# Sequence changes in a minibinder against an acetyltransferase domain

The target was an acetyltransferase domain containing protein, from a family that typically transfers acetyl groups from acetyl-CoA. The binder was a 92-residue minibinder. All structures and binding outcomes described here were computed; none was measured.

Target sequence: MEKVLTFRPVTVAEVFGAPDADTLISEYMAESGNPFLPQKPNVEYYRKAEESGAFHVIGAFSGERLVGFGSFVLTVIPHYSTVTASVESVFLLKEFRRGAAGFRLINAISQAAKDAGASGIYWGCRSGSRLETLFERVPRFTRMNTVFYEALA

Starting design: NEEIEILIDDLAEELFKDYGIDADIFIYKGKLYVDASLAGSPGYTMLDNNVPYEPSDNDVLKDYPVYNEEDVEEIKELLEQVKKDILEKLGR

Folding the sequences together gives this model.
């Protein structure tokens, strides 16, 4: 039996080039996408953001198989002259969400943001999600903001 | 500790395979956190980010003190109690 999930930095090319990439991305977009927007990721945008050092991806692996990922964007907050991370995605294929796997992915994302120079990290979740419950229960997370969506078309 | 991570994941797999229960189980700063529910309920794991979730009296949402996070034997005994608690509430 292989070890539990492992986590390491990956490139955008690795995610979209993985053997199961179509399934992984399709399931992520179906679960996480805004229902008012086309579910077509802009790979070139992600690649350019990665190349600039602003966008980072952490892969979750079962053996050699990419089964999940997390990503974040680094920004400078001018008012405080600090670098922070904003999480763009957190995802595991559903069959891999048992036990400690989800929390380990969250921790791997935080560590990667810290390694990239962030002094803080912003987490988002859908209102009423089980992820929101985790953020409320675990004391290192602080609820700070509410975000509203307005369609402009 | 990899050995402790394996114990946690083995329990979560057993709960799913033998009892149809999805469980998030993890340790953070002196506590073991449990969030368990019957499999197939909307929002049944922590990464069901976009699935609506309404807490239920039938969920197991409980944390347990951990005195030494590196003590494999303490964690084994704790996980036996966690399994009992989960099955008492969610088992058929």
């Amino acid at each position: 039996m292989e070890k539990v999930l492992t986590f390491r930095p990956v490139t955008v090319a690795e995610v979209f080039g993985a053997p199961d990439a179509d399934t992984l991305i399709s399931e992520y977009m179906a679960e996480s996408g805004n229902p008012f927007l086309p579910q077509k990721p802009n790979v070139e945008y992600y690649r350019k953001a990665e190349e600039s050092g602003a966008f980072h991806v952490i892969g979750a692996f079962s053996g050699e198989r990419l089964v999940g990922f997390g990503s974040f964007v680094l920004t400078v907050i001018p008012h405080y002259s600090t670098v922070t991370a904003s999480v763009e995605s957190v995802f595991l294929l559903k069959e891999f969400r048992r036990g400690a796997a989800g929390f380990r992915l969250i921790n791997a994302i935080s560590q990667a943001a810290k390694d990239a120079g962030a002094s803080g990290i912003y987490w988002g979740c859908r209102s009423g999600s089980r992820l929101e419950t985790l953020f409320e229960r675990v004391p290192r997370f602080t609820r700070m903001n509410t975000v509203f969506y307005e369609a402009l078309a | 500790n990899e050995e402790i991570e394996i114990l946690i994941d083995d329990l979560a797999e057993e709960l799913f395979k033998d009892y149809g229960i999805d469980a998030d189980i993890f340790i953070y700063k002196g506590k073991l956190y449990v969030d368990a529910s019957l499999a197939g309920s909307p929002g049944y794991t922590m990464l069901d980010n976009n699935v609506p979730y309404e807490p239920s009296d039938n969920d197991v949402l409980k944390d347990y003190p951990v005195y030494n996070e590196e003590d494999v034997e303490e964690i084994k005994e704790l996980l036996e109690q966690v399994k009992k608690d989960i099955l008492e509430k969610l088992g058929r």

The target site combined a greasy pocket, lined by V90, L92, A100, F103, I106, L134 and V138, with a strongly basic rim that included K3, R97, R98, R104, R130, R137 and R140. E31 was a lone acid nearby. The binder approached with its first helix, three strands and a long loop (roughly residues 43–59). Its strand 1 paired with target G99 and A100 through backbone hydrogen bonds, while F26, Y28, M46 and L47 covered the greasy surface. Several binder acids faced the basic rim.

## 1. I8H/Y53R

The first step combined two replacements, I8H in helix 1 and Y53R in the loop. The variant was predicted to bind far more weakly, and the starting design was kept. I8 had packed on target G99 and A100, and Y53 on S129 and R130, with a backbone pairing to G128. No reliable pose was obtained for the variant, so its contacts cannot be read. Bringing a positive arginine to a basic rim probably did not help.

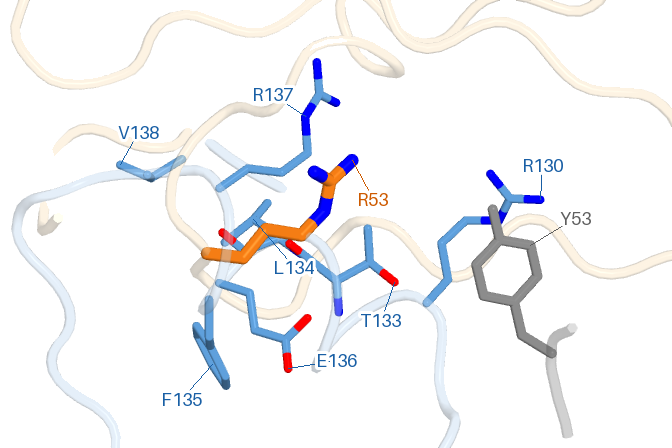
Close-up of Y53R laid onto the earlier design's pose, with the old side chain gray, the new one orange and target residues, including R130, R137 and V138, blue. In every panel, a dashed line is a polar contact in that particular model; some don't hold up in repeat predictions, and the text doesn't count them.

## 2. D9E/D24E

This step lengthened two acids, D9E in helix 1 and D24E in strand 1. The pair was predicted to bind more tightly, and both were carried forward. D9 had hydrogen-bonded through its side chain to the backbone of target A100 and paired with R104. E9 kept the A100 bond, lost the R104 salt bridge and packed on K3, V4 and G99. Its extra length plausibly allowed that added packing. Residue 24 made only slight contacts before and after.

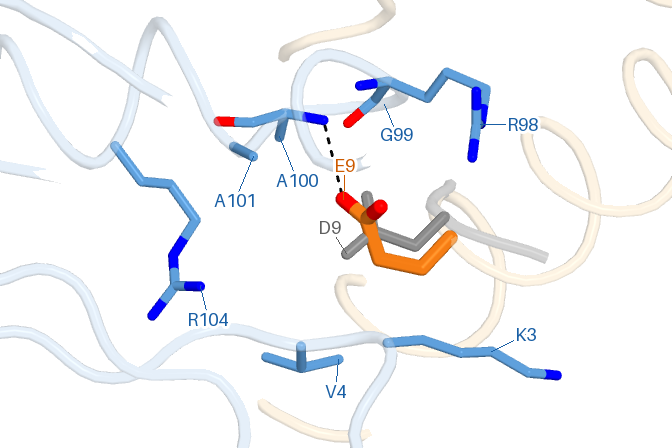
Close-up of D9E beside target K3, V4, G99, A100 and R104.

## 3. E13S/D48H

The replacements were E13S in helix 1 and D48H in the loop. Together they were expected to give a weaker binder, so the best design so far stood. E13 had formed a salt bridge with target K3, which S13 did not replace. D48 had sat near E31, an unfavorable pairing of like charges, yet H48 gained only a faint contact with S32. The loss of the acid at 13 is a likely contributor, though the two changes were not separated.

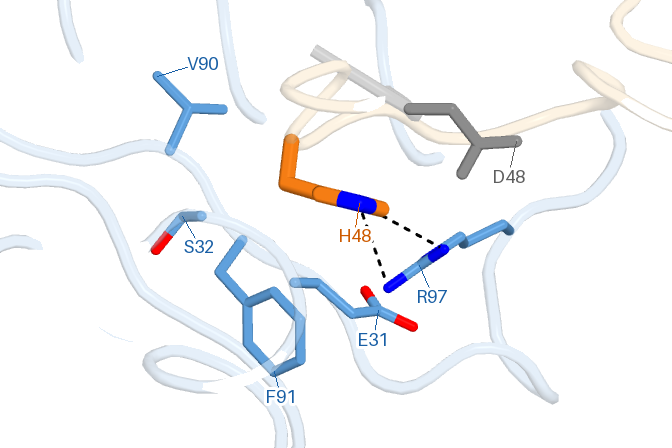
Close-up of D48H, with the old binder laid onto the new pose, near target E31, S32 and R97.

## 4. Y28P/M46W/N50Q/L61Y

Four replacements were made at once: Y28P in strand 1, M46W and N50Q in the loop, and L61Y in strand 3. Predicted affinity fell steeply, and none was kept. P28 lost the contacts of Y28 with target P139 and R140. W46 kept its backbone bond to L131 and reached V90, but no longer packed on L134. Q50 lost the hydrogen bonds of N50 to S32 and R126, and Y61 only grazed R130 and R137. With so many contacts lost, no single replacement can be blamed.

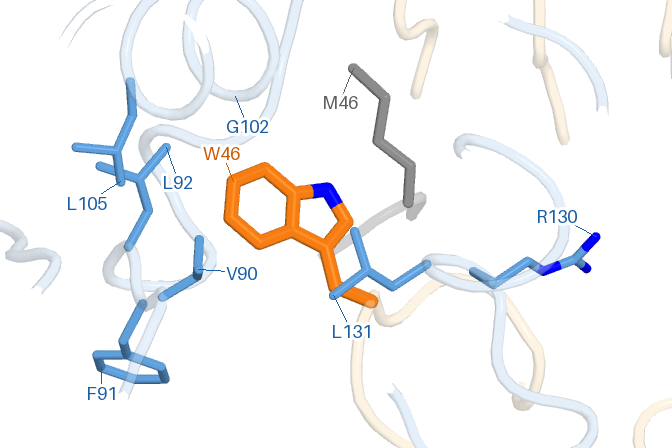
Close-up of M46W, with the old binder laid onto the new pose, around target V90, G102, R130 and L131.

## 5. L47T

A single loop replacement, L47T, was tested here. It was predicted to be harmful, and L47 was retained. The leucine had packed on target V90, L92 and G102, whereas T47 made only a marginal contact with R126. The smaller, more polar threonine probably could not fill this greasy spot.

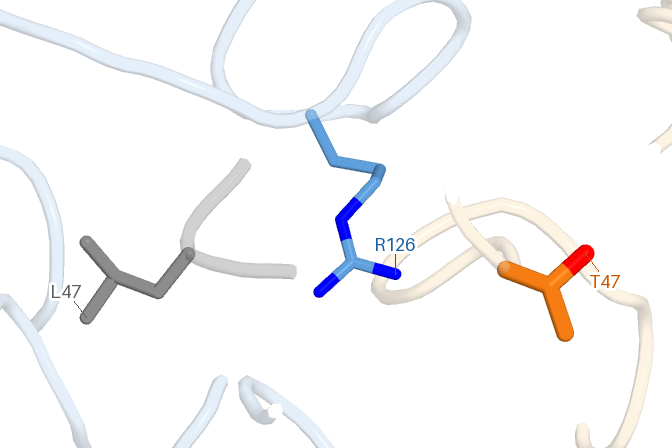
Close-up of L47T, with the old binder laid onto the new pose, near target R126.

## 6. D22N/A23E

Two neighbors in strand 1 changed, as D22N and A23E. The variant was expected to be a far weaker binder and was set aside. D22 had formed a salt bridge with target R98, and A23 had paired backbone to backbone with G99. The new pose was too uncertain to interpret. Removing the negative charge at 22 would be expected to cost the salt bridge, but the effect of E23 cannot be separated from it.

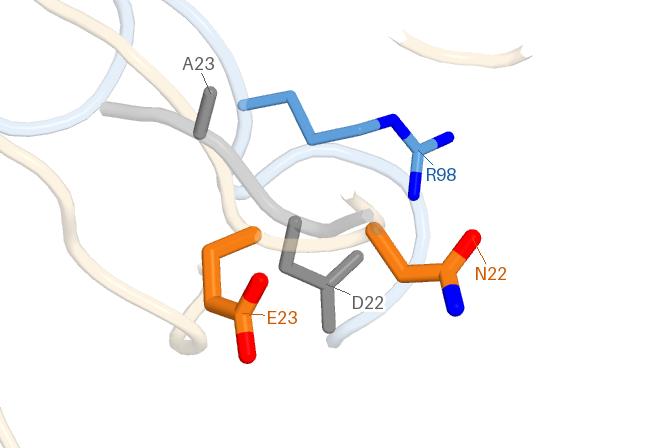
Close-up of D22N/A23E, laid onto the earlier design's pose, near target R98.

## 7. D10E/Y33W

This step paired D10E in helix 1 with Y33W in strand 2. It was predicted to bind far more weakly, leaving the best design so far unchanged. D10 had formed a salt bridge with target K3, and E10 made no steady contact. W33 still packed on R137 but exchanged V138 for P139. The lost charge pairing is one plausible cause; the larger aromatic ring may be another.

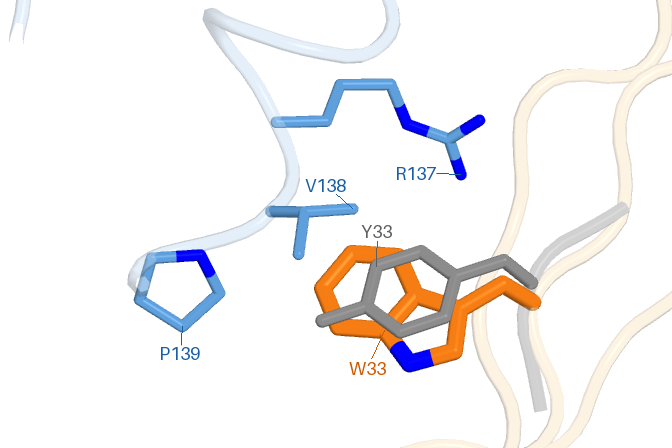
Close-up of Y33W beside target R137, V138 and P139.

## 8. E9D/F16Y/F26E/I27L

Here E9D and F16Y in helix 1 were combined with F26E and I27L in strand 1. Predicted affinity dropped by a large margin, and all four were rejected. Beforehand, F26 had packed on target A100, F103, L134 and V138, F16 on R98, and E9 on K3, V4 and G99. The variant gave no trustworthy pose. A charged glutamate at 26 seems poorly suited to a greasy pocket, though the step does not isolate it.

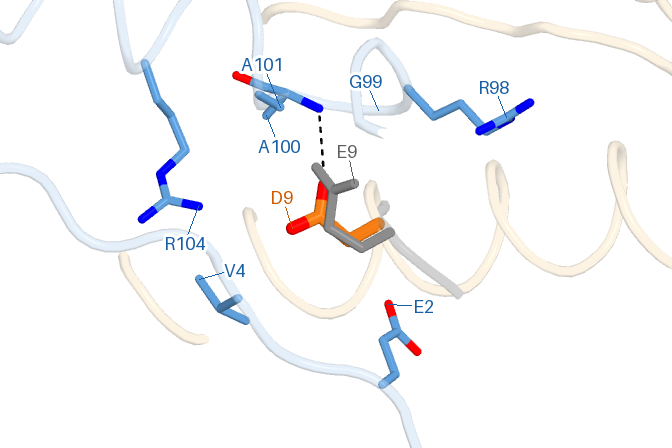
Close-up of E9D near target V4, R98, G99, A100 and R104.

## 9. T45S

One loop residue was replaced, T45S. The variant was predicted to bind more tightly and became the best design so far. S45 packed on target R97 just as T45 had. Elsewhere, D59 gained a salt bridge with R130 and D48 a backbone pairing with L131, while D35 lost its packing on R130. The direct contacts of residue 45 do not explain the gain.

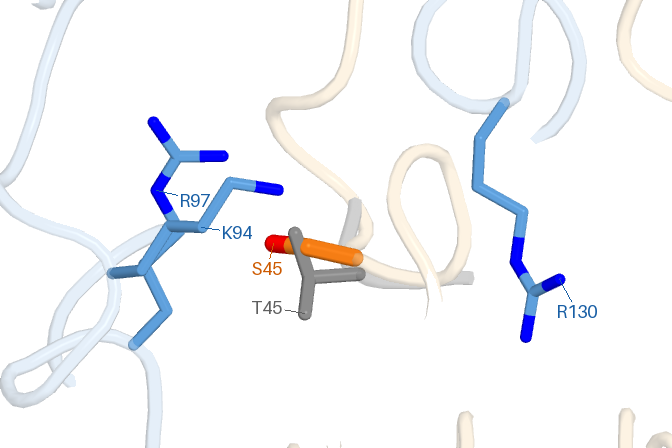
Close-up of T45S near target K94, R97 and R130.

## 10. I25V/P42I

The replacements were I25V in strand 1 and P42I in the loop. The pair was expected to bind more weakly and was dropped. V25 preserved the backbone pairing with target G99 and A100, and residue 42 touched nothing steadily in either design. Other residues lost contacts: S45 with R97, M46 with F103 and Y53 with R130. Why these two changes would cause that is not clear from the contacts.

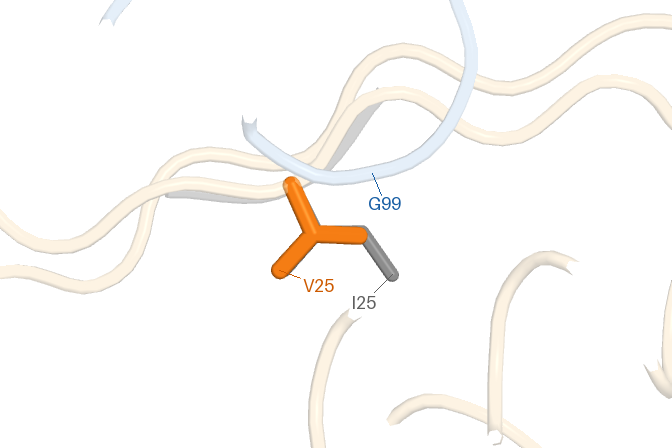
Close-up of I25V beside target G99.

## 11. E2L/E5D/D22H/M46I

Four positions changed: E2L and E5D in helix 1, D22H in strand 1 and M46I in the loop. The combination was predicted to be helpful, and all four were carried forward. L2 gained packing on target V4, and D5 packed there too. H22 gave up the salt bridge of D22 with R98, but packed on R97 and R98 and hydrogen-bonded to the backbone of R97. I46 stayed on G102 and L134, exchanging F103 for R130. The added greasy contact at V4 may have helped, but the credit cannot be divided.

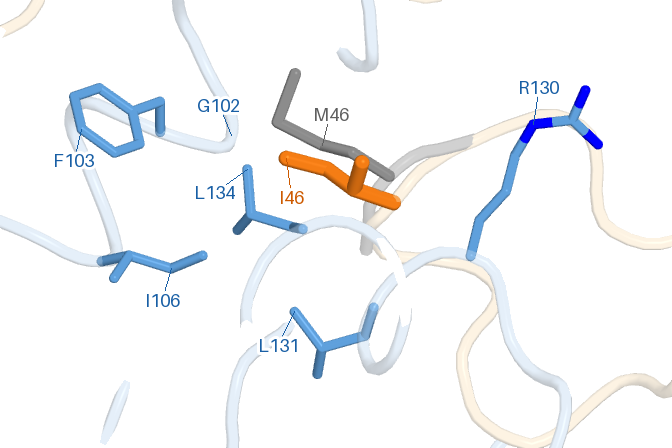
Close-up of M46I among target G102, F103, I106, R130, L131 and L134.

## 12. E24R/D35E/S37E/D59H

This step joined E24R in strand 1, D35E and S37E in strand 2, and D59H in the loop. It was predicted to be very harmful, and the previous design was kept. D35 and D59 had both formed salt bridges with target R130; E35 only skimmed that residue and H59 lost it. E37 gained a salt bridge there, while R24 came near R130 with the same charge. A poorer overall charge match is a reasonable inference.

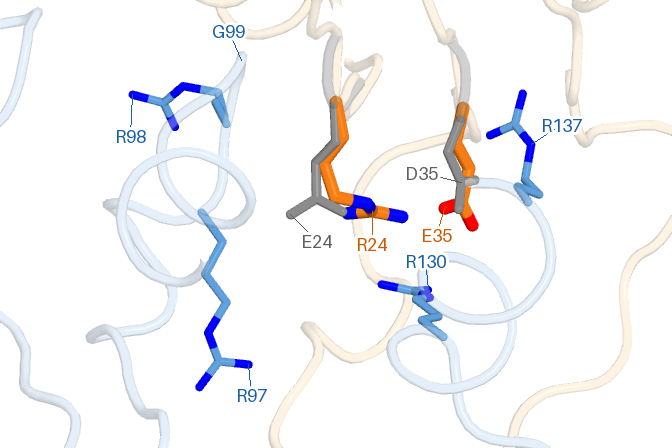
Close-up of E24R/D35E around target R97, R98, G99, R130 and R137.

## 13. L32M/Y44R

L32M in strand 2 was tried with Y44R in the loop. The variant was predicted to bind more tightly, and both replacements were retained. Residue 32 had no steady target contact before or after, and residue 44 kept its backbone hydrogen bond to target R130. Around them, I46 gained packing on L131 and Y53 a backbone pairing with G128, while H22 lost its bond to the R97 backbone. The contacts of the replaced residues leave the improvement unexplained.

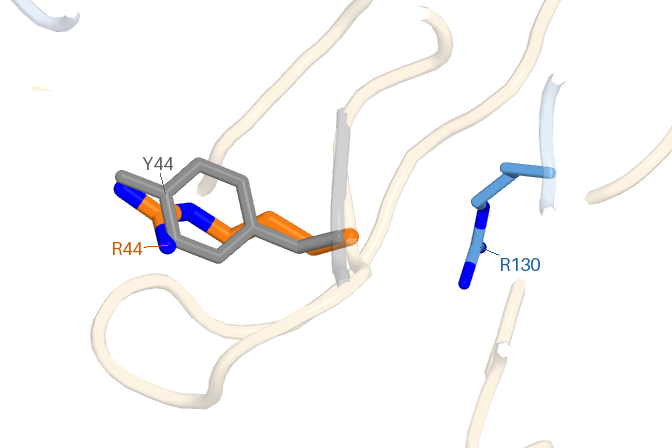
Close-up of Y44R beside target R130.

## 14. A12V/F26L

The next pair was A12V in helix 1 and F26L in strand 1. It was expected to be a far weaker binder, so neither was adopted. V12 kept the contact with target R98 and added G99. L26 still packed on F103 and V138 but lost A100 and L134. The smaller, non-aromatic leucine probably filled the pocket less well, although A12V may also have contributed.

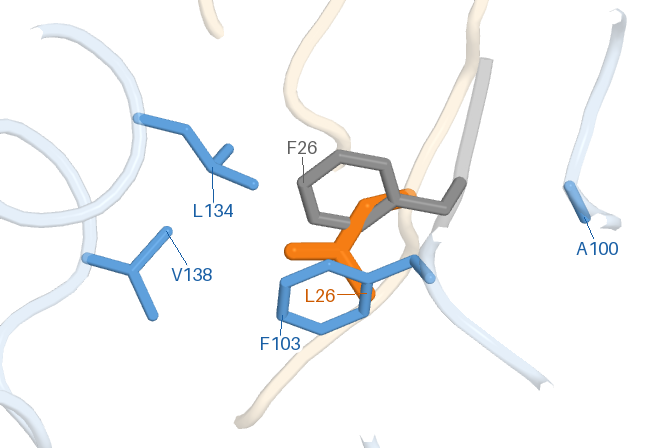
Close-up of F26L in the pocket formed by target A100, F103, L134 and V138.

## 15. I8V/Y28D/A36K/Y53I

The replacements were I8V in helix 1, Y28D in strand 1, A36K in strand 2 and Y53I in the loop. Predicted affinity fell sharply, and the best design so far was unchanged. V8 kept its packing on target G99. D28 gained a salt bridge with R140 but lost V138 and P139, and I53 lost both the G128 pairing and the packing on R130. Apparently one new charge pair did not make up for the combined losses.

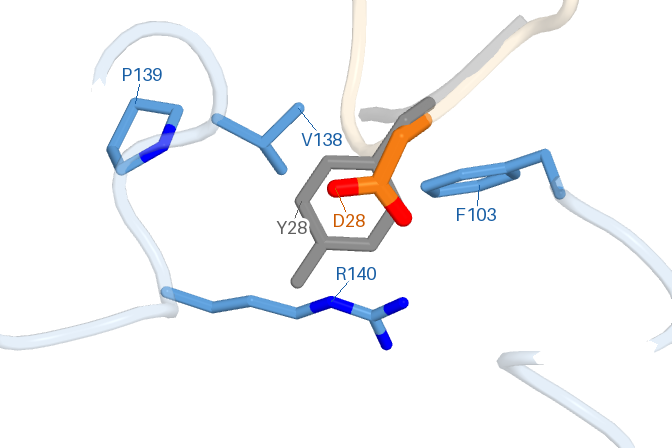
Close-up of Y28D near target F103, V138, P139 and R140.

## 16. E9A/E24A

Two acids became alanines, E9A in helix 1 and E24A in strand 1. The variant was predicted to bind far more weakly and was discarded. A9 retained packing on target K3 but lost V4, G99 and the hydrogen bond to the A100 backbone. A24 changed little in direct contact. Alanine's short, uncharged side chain offers no replacement for that hydrogen bond, a probable part of the cost.

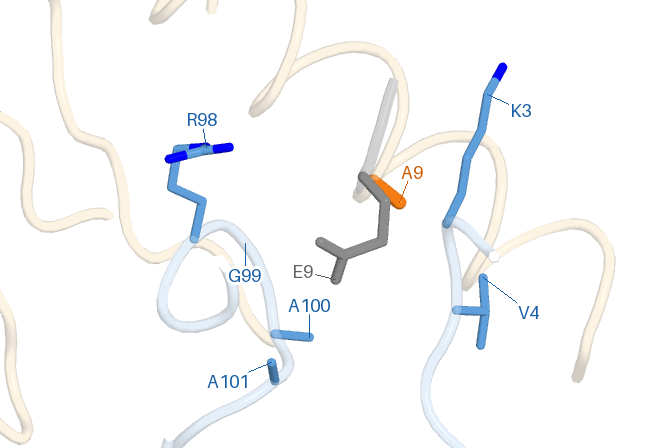
Close-up of E9A near target K3, V4, G99 and A100.

## 17. E9W/K62H

E9W in helix 1 was combined with K62H in strand 3. The pair was expected to bind more weakly and was not carried forward. W9 packed on target K3, F96 and R98, but gave up V4, G99 and the A100 backbone bond. H62 kept the backbone hydrogen bond of K62 to R137. The new aromatic packing seemingly did not compensate for losing the acid at 9.

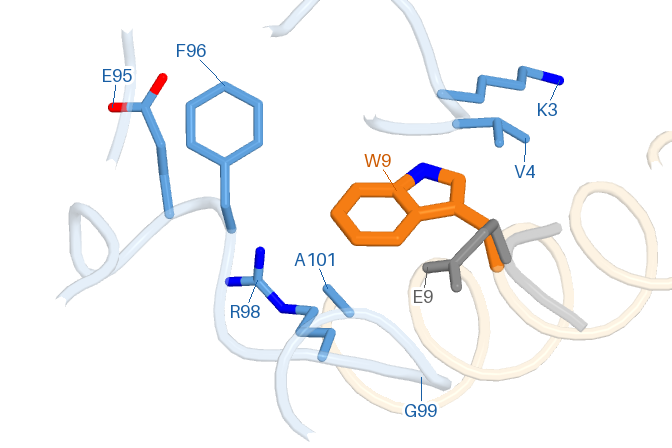
Close-up of E9W near target K3, V4, F96, R98 and G99.

## The final design

The best design overall was the one from step 13, predicted to bind far more tightly than the starting design. It carried E2L, E5D, D9E, D22H, D24E, L32M, Y44R, T45S and M46I.

Final design: NLEIDILIEDLAEELFKDYGIHAEIFIYKGKMYVDASLAGSPGRSILDNNVPYEPSDNDVLKDYPVYNEEDVEEIKELLEQVKKDILEKLGR

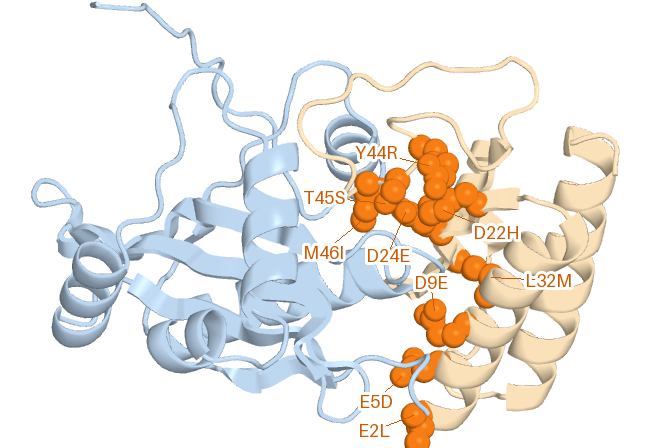
The whole final complex, with the target pale blue, the binder pale orange and the side chains that differ from the start shown as orange spheres.

## What this target wants from a binder

The predictions favor a greasy core ringed by acids. At 26, they favor phenylalanine against A100, F103, L134 and V138; both leucine and glutamate appeared only in much weaker variants, each alongside other changes. Leucine at 47 has the clearest support, since L47T was tested alone. Tyrosine at 28 and 53 is also favored, though every alternative there was tried in combination. At 46, isoleucine belonged to a favorable group and tryptophan to an unfavorable one.

On the basic rim, the predictions favor glutamate at 9, long enough to pack on K3 and V4 while bonding to the A100 backbone. Aspartate, alanine and tryptophan there all accompanied weaker predicted binding. Acids at 10 and 13 suit K3, and those at 35 and 59 suit R130, although none was tested alone. A salt bridge is not indispensable everywhere: H22 replaced an acid within a favorable group.

Serine at 45 was favored by itself, for reasons its contacts do not show. The predictions advise against polar or undersized side chains in the greasy core, and against giving up acids that meet the basic rim. Added positive charge calls for caution rather than a ban, since R44 was part of a favorable pair.